# A minibinder against a TusA-like sulfurtransferase

The starting design is a helical minibinder of 94 residues. It rests its first two helices and a loop against a TusA-like sulfurtransferase from Gammaproteobacteria.

Target sequence: MTDQSEASQEVHQIDAVGLVCPLPILRFKKRIQGLPSGTQVEFLADDPTGRRDLQALCEITGHRIEWIREEGAGVIRYRICLA

Starting design: PSVLLRFIVRMIKSASINMVREGARHPEKFSEDEARQWVRDLINFFMSFKNPRRARRVAKSALRRNKPDIEAQLSPTEREYFRIIYRLFKELLQ

The two are predicted to dock like this:
């Protein structure tokens, strides 16, 4: 059984908790460099203004936010399909 | 205004205020070298979009036009840090 291994290989995790603008967005951009279109990413951040910035970036770049989950303590997890 | 324009303006303003406030809150940890890297990374991010020359021009204009509004939000101590951040932006947007 390789369930955990398959999940971790298929979905890229980007942890930006504790970072404030511009760092979460810069980390996101750096970590997705070279990943193919359709790659699934989960992005974690707790920057109070970060949702608006990420939504705007996705609109500019064509990345699609598939869902948003609040994880408590101000942390938000975004599931993003790369353009 | 386009989504790109509004995004660059917002990023310039928010990043400037956050960098400045971080420096003022933790002066013993402030490093001009680290601030330069933050500014460089943000500018390189803007340059990664479809039209880098336009993005550079928009960023230069956003910085210049929004300098008074940014300064109005800052304390005198925070403005000392902003003087540094603003200079770094000007140098790296050349």

On binder helix 1, Phe7 lies against target Asp53, Ala56, Leu57 and Ile60, and Arg10 forms a salt bridge with target Asp53. Further along, binder Met11, Ser14, Ala15 and Asn18 cover the target stretch from Val20 to Pro22. Helix 2 brings Leu42 and Phe45 onto the target helix that carries Leu26, and the loop after it sets Phe49 against target Leu57 and Ile60.

All structures and binding effects here are computed, so however reasonable they look, none has been measured. Each mutant is made from, and compared with, the baseline, meaning the best design so far.

## The hydrophobic center

In the F7V, S48H mutant, predicted recognition of the target is poorer than in the starting design. Of the target residues that Phe7 covers, Val7 reaches only Ala56. On helix 2, His48 leans on target Lys29, which Ser48 only grazes. Burying less hydrophobic surface at position 7 is a likely cause, though the two changes are not separated. Neither is kept.

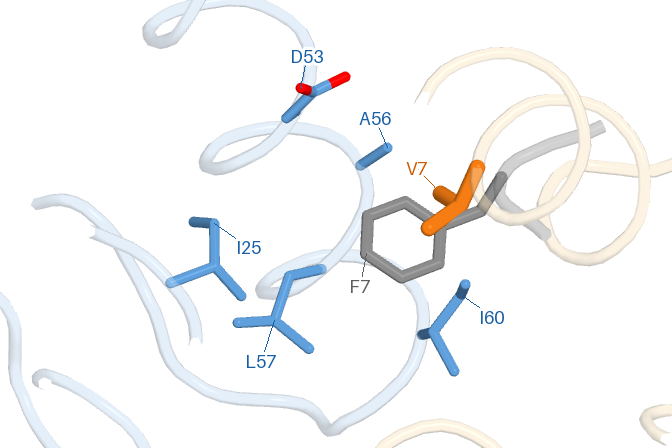
F7V, with the old side chain in gray, the new one in orange, and target Ile25, Asp53, Ala56, Leu57 and Ile60 in blue. Throughout, dashed lines are the polar contacts of just the one model drawn; the description keeps to bonds found in a majority of the models.

In the modelled complex, the F45L mutant binds far more favorably than the baseline. Phe45 touches target Ile25, Leu26, Lys29 and Leu57, while Leu45 keeps only Leu26 and Lys29. Among other shifts, binder Arg10 gains a hydrogen bond to target Thr49, and binder Phe49 reaches target Thr61. Leucine is still hydrophobic but smaller, and may let the surrounding interface settle better than the rigid ring does. F45L joins the baseline.

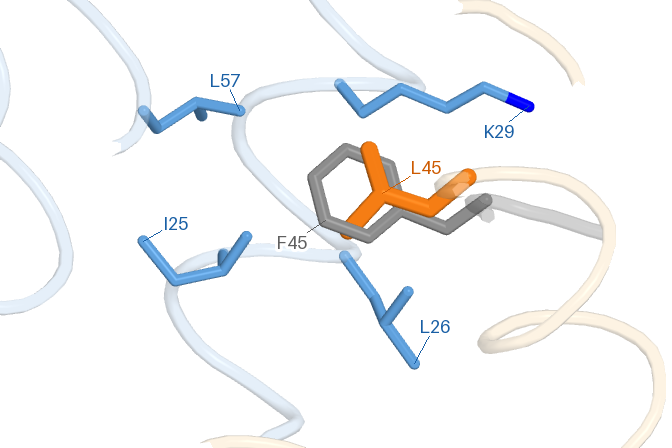
F45L beside target Ile25, Leu26, Lys29 and Leu57.

## Helix 4 and the charged rim

The Y86F mutant shows no predicted gain and no loss. Position 86 is on binder helix 4, and its ring makes no lasting contact with the target with or without the hydroxyl. Tyr86 stays.

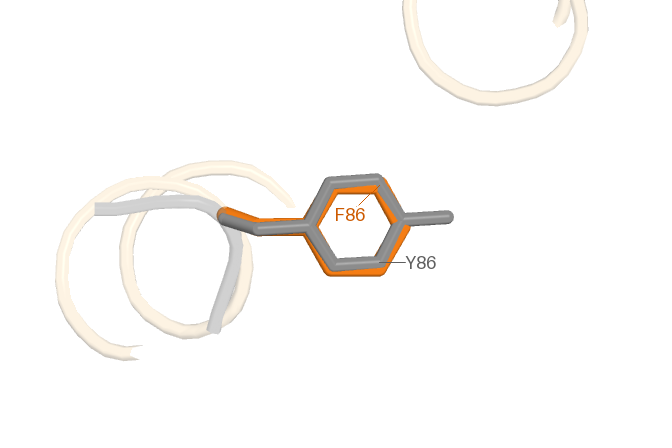
Y86F, with no target residue near enough to draw.

With D41E, computed binding comes out about equal to the baseline. Asp41 on helix 2 rests on target Leu26, which the longer Glu41 only brushes. Either carboxylate probably gets little from a leucine neighbor. Asp41 stays.

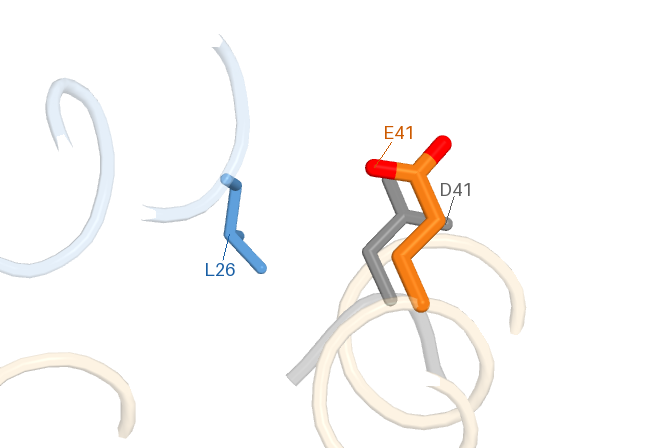
D41E next to target Leu26.

M11E and D41A are evaluated together for their effect on binding, and the prediction is unfavorable. Met11 lies against target Cys21 and Asp53, whereas Glu11 gives up that packing and puts a negative charge near Asp53. Binder Arg10 also loses its hydrogen bond to target Thr49. Since Ala41 still touches target Leu26, repulsion at position 11 is the more plausible cause. Both changes are dropped.

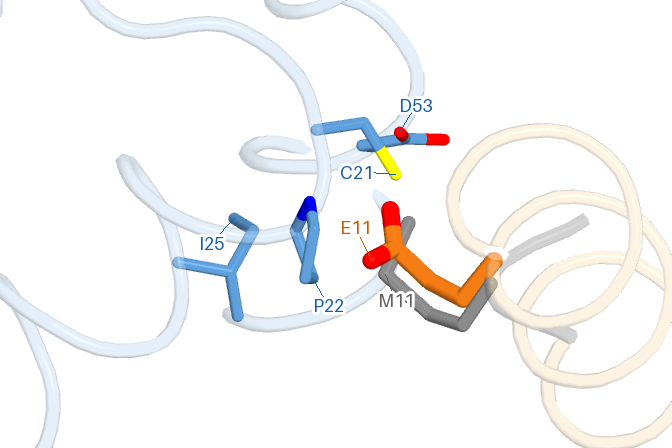
M11E among target Cys21, Pro22, Ile25 and Asp53.

## Around target Ile60

In the V3I, S48D mutant, predicted recognition roughly matches that of the baseline. Near the start of helix 1, Ile3 keeps valine's contacts with target Ala56 and Glu59 but loses Ile60. Asp48 turns serine's faint contact with target Lys29 into a salt bridge. Exposed ion pairs often gain little over being solvated, or the two changes may offset each other. Neither is carried forward.

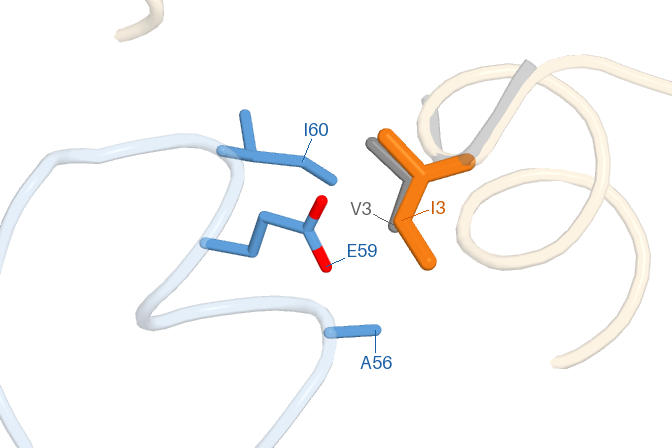
V3I beside target Ala56, Glu59 and Ile60.

Modelled with the target, the F7R mutant binds far less favorably than the baseline. No reliable placement emerges, so the contacts of Arg7 cannot be described. Although target Asp53 is nearby, the patch that Phe7 covers is mostly nonpolar, and burying a charge against Ala56, Leu57 and Ile60 is presumably costly. Phe7 stays.

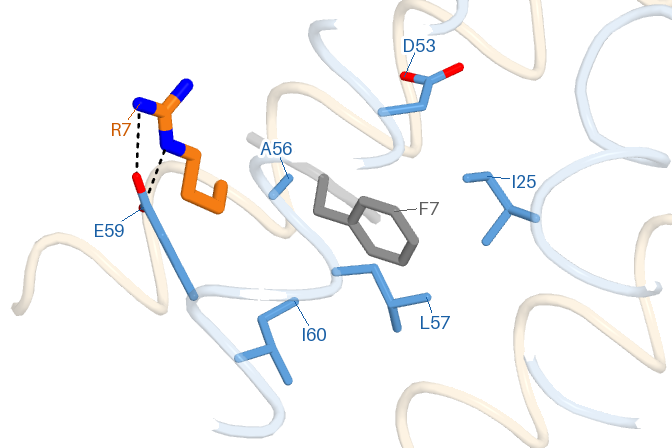
F7R with target residues including Asp53, Ala56, Leu57 and Ile60.

The F49A mutant is predicted to be no better and no worse. In the binder loop, Ala49 holds on to target Ile60 but no longer reaches Leu57 or Thr61. Binder Phe7 and Met11 pick up target Ile25, while binder Asn18 loses its hydrogen bond to the backbone of target Cys21. The ring appears dispensable despite its contacts, but with nothing gained, Phe49 stays.

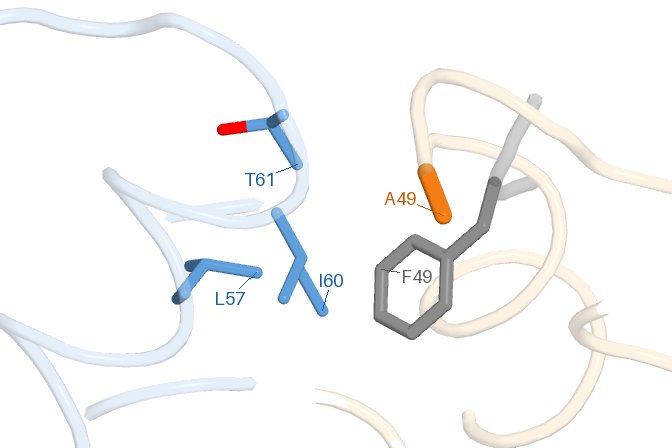
F49A facing target Leu57, Ile60 and Thr61.

## Along the target from Cys21 to Lys29

With A15Y and L42V, computed binding comes out weaker than for the baseline. Tyr15 sits on target Pro22, as Ala15 does. Val42 also settles on Pro22, where the baseline's Leu42 only skims it and Leu26. A tyrosine may crowd a spot that suits alanine, but the contacts do not explain the loss or show which change causes it. Both are dropped.

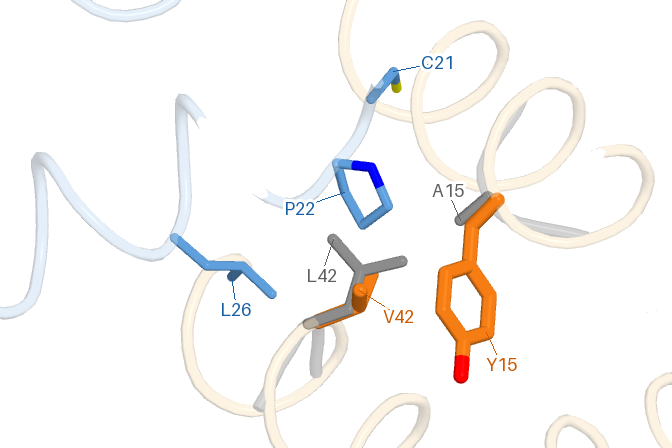
A15Y and L42V around target Cys21, Pro22 and Leu26.

For L45I with S48Y, the predicted effect on binding is strongly unfavorable. Ile45 adds target Ile25 to leucine's contacts with Leu26 and Lys29. Tyr48 extends over target Lys29 and Thr61, and binder Phe49 comes away from Leu57 and Thr61. Since F49A tolerates losing those same contacts, that loss alone is an unlikely explanation. Isoleucine's branch near the backbone, tyrosine's bulk, or both may disturb how helix 2 sits. Neither is kept.

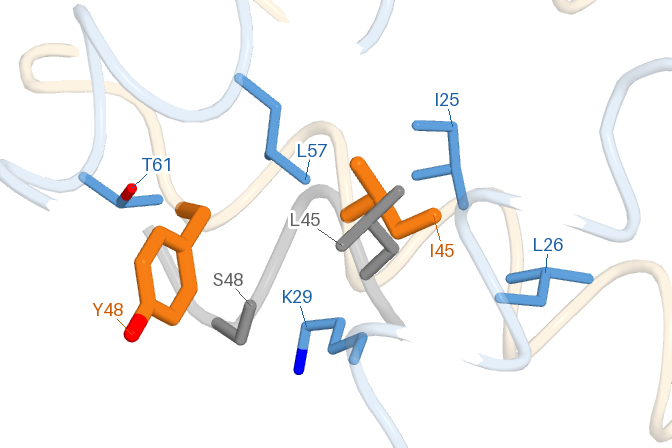
L45I and S48Y with target Ile25, Leu26, Lys29, Leu57 and Thr61.

In the M11Q, S14R mutant, recognition of the target is expected to be about the same as in the baseline. Gln11 leaves target Cys21, touches Ile25 and hydrogen-bonds to Asp53. Arg14 keeps serine's contact with target Cys21, and adds salt bridges to Asp47 and Asp53 and a hydrogen bond to Thr49. Binder Arg10 loses its own bond to Thr49, so the new polar network may partly replace existing interactions while paying to shed water. The baseline stands.

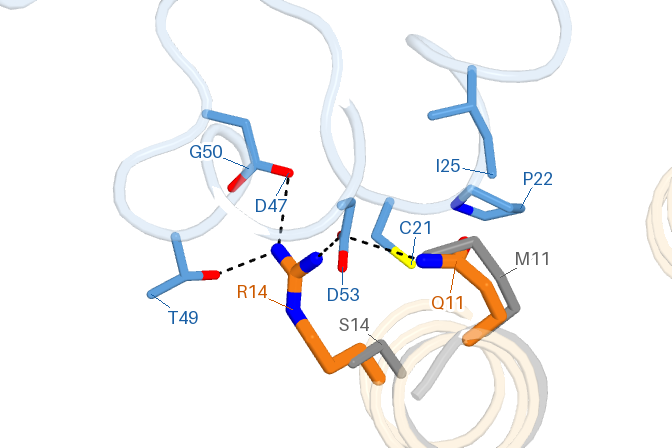
S14R and M11Q with target residues including Cys21, Ile25, Asp47, Thr49 and Asp53.

In the computed complex, the L45F, F49W mutant binds far less favorably than the baseline. Phe45 regains target Ile25 and Leu57, and Trp49 covers the same residues as Phe49. Binder Phe7 loses target Leu57, as though the two larger rings were crowding it out. This agrees with the earlier preference for leucine at position 45, although tryptophan's share is unknown. Both changes are dropped.

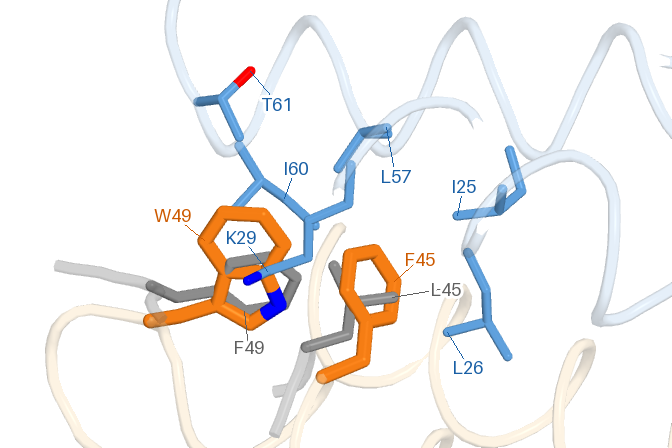
L45F and F49W against target Ile25, Leu26, Lys29, Leu57, Ile60 and Thr61.

The L4A, W38T mutant is a keeper, predicted to bind the target better. On helix 1, Ala4 touches target Ile60 just as Leu4 does. On helix 2, Trp38 presses on target Leu23, whereas Thr38 lies only lightly against Pro22, Leu23 and Leu26. Binder Met11 gains target Pro22 and Ile25, while binder Arg10 loses its bond to target Thr49. Removing the large indole may let this end of the interface fit more comfortably, but the gain belongs to the pair. Both changes join F45L in the baseline.

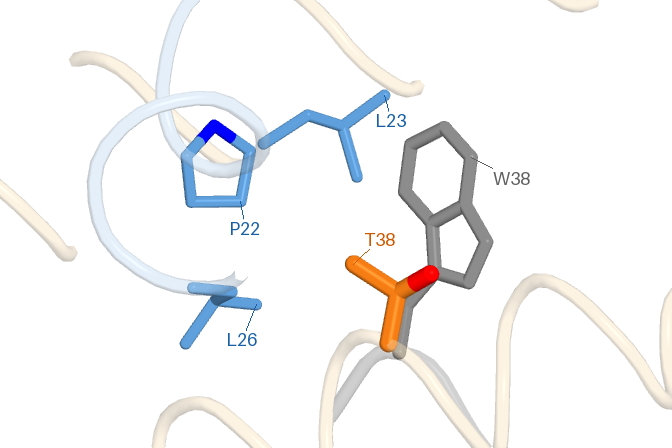
W38T near target Pro22, Leu23 and Leu26.

## The contact face of helix 1

R10D and F49V are assessed together, and the computed call is neutral. Asp10 still touches target Arg52. It forfeits the salt bridge with target Asp53 but also removes a positive charge from beside Arg52, and these effects may cancel. Val49 keeps target Ile60 and loses Leu57, in line with the tolerance for alanine there. Neither change is kept.

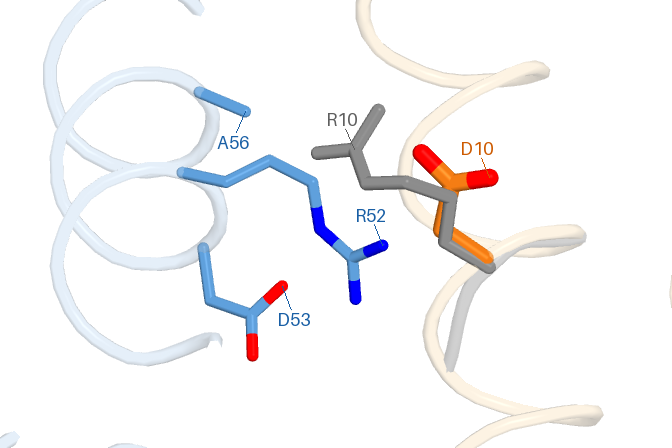
R10D beside target Arg52, Asp53 and Ala56.

In the F7I mutant, predicted recognition is on a par with the baseline. Ile7 retains target Asp53 and Ala56 but not Leu57 or Ile60. On this baseline, then, neither the aromatic ring nor its full reach seems essential, and a fairly large aliphatic side chain may bury enough surface. Phe7 stays.

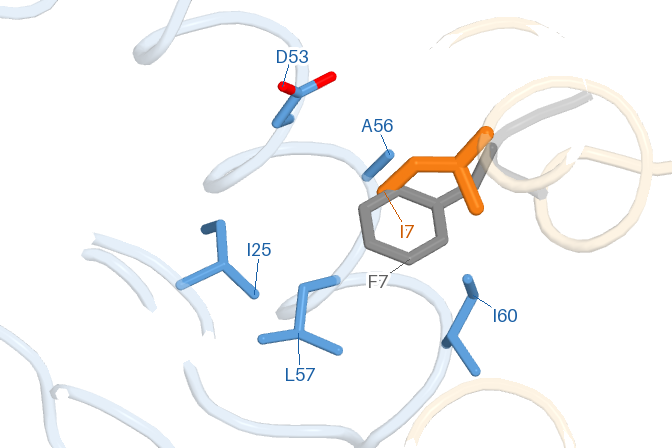
F7I among target Ile25, Asp53, Ala56, Leu57 and Ile60.

In the modelled complex, the S14R, F82Y mutant binds about as favorably as the baseline. Like serine, Arg14 rests on target Cys21, and it adds a hydrogen bond to Thr49. Position 82, on binder helix 4, has no persistent contact with the target before or after. Extra polar bonding from position 14 again brings no evident benefit, and the baseline stands.

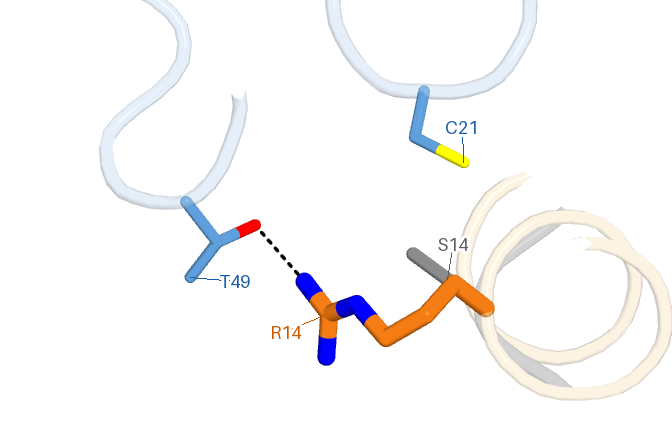
S14R next to target Cys21 and Thr49.

The A4L, N66L mutant neither gains nor loses in predicted binding. The restored Leu4 only grazes target Ile60, which Ala4 sits against, and position 66 on binder helix 3 makes no regular contact in either form. Since leucine returns without apparent cost, W38T is the likelier source of the earlier gain, though N66L keeps this from being a clean test. Neither change is adopted.

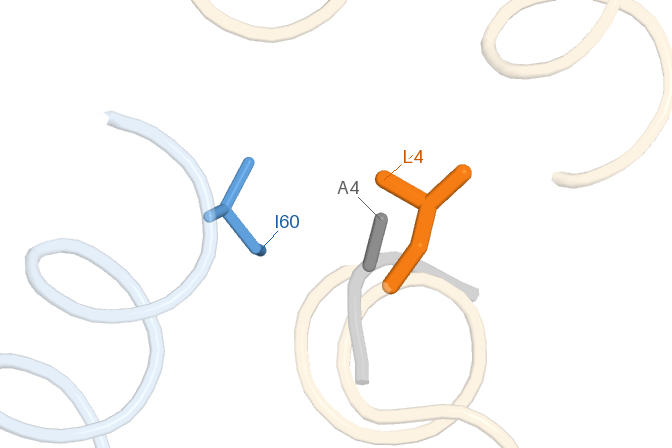
A4L beside target Ile60.

## The whole interface

The best design overall carries L4A, W38T and F45L. It is predicted to bind far better than the start, and its interface is modelled with confidence.

Final design: PSVALRFIVRMIKSASINMVREGARHPEKFSEDEARQTVRDLINLFMSFKNPRRARRVAKSALRRNKPDIEAQLSPTEREYFRIIYRLFKELLQ

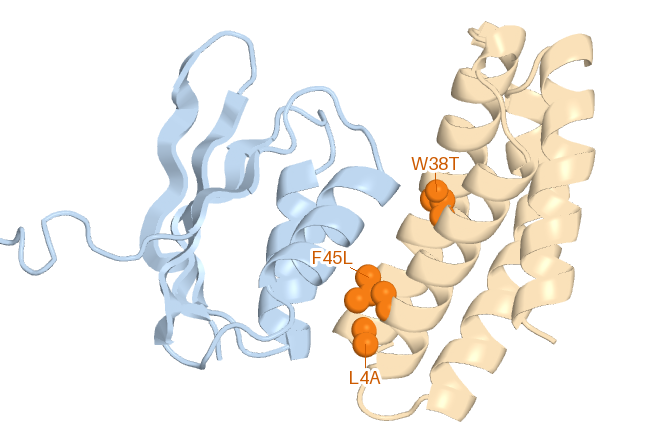
The final complex, with the target in pale blue, the binder in pale orange, and side chains that differ from the start as orange spheres.

The predictions favor a binder that covers the target's nonpolar surface, from Pro22 and Leu26 across to Leu57 and Ile60, without overfilling it. The clearest preference is for leucine over phenylalanine at binder position 45, which in the final design meets target Leu26, Lys29 and Leu57. Position 7 calls for a sizeable hydrophobic side chain, phenylalanine or isoleucine. Small residues at positions 4 and 38 are favored as a pair, with 38 probably mattering more, and position 49 tolerates smaller nonpolar side chains. Binder Met11, Ala15, Asn18 and Leu42 remain the cover for target Val20 to Pro22, though none is varied alone.

The predictions argue against arginine at position 7. From paired changes, and so with less certainty, they also disfavor valine there, an acid at 11 beside target Asp53, tyrosine at 15 with valine at 42, and isoleucine at 45 with tyrosine at 48. Mutants that add salt bridges at the rim come out no better. Against this target, the predictions favor side chains of fitting size and shape over ones that simply touch more residues.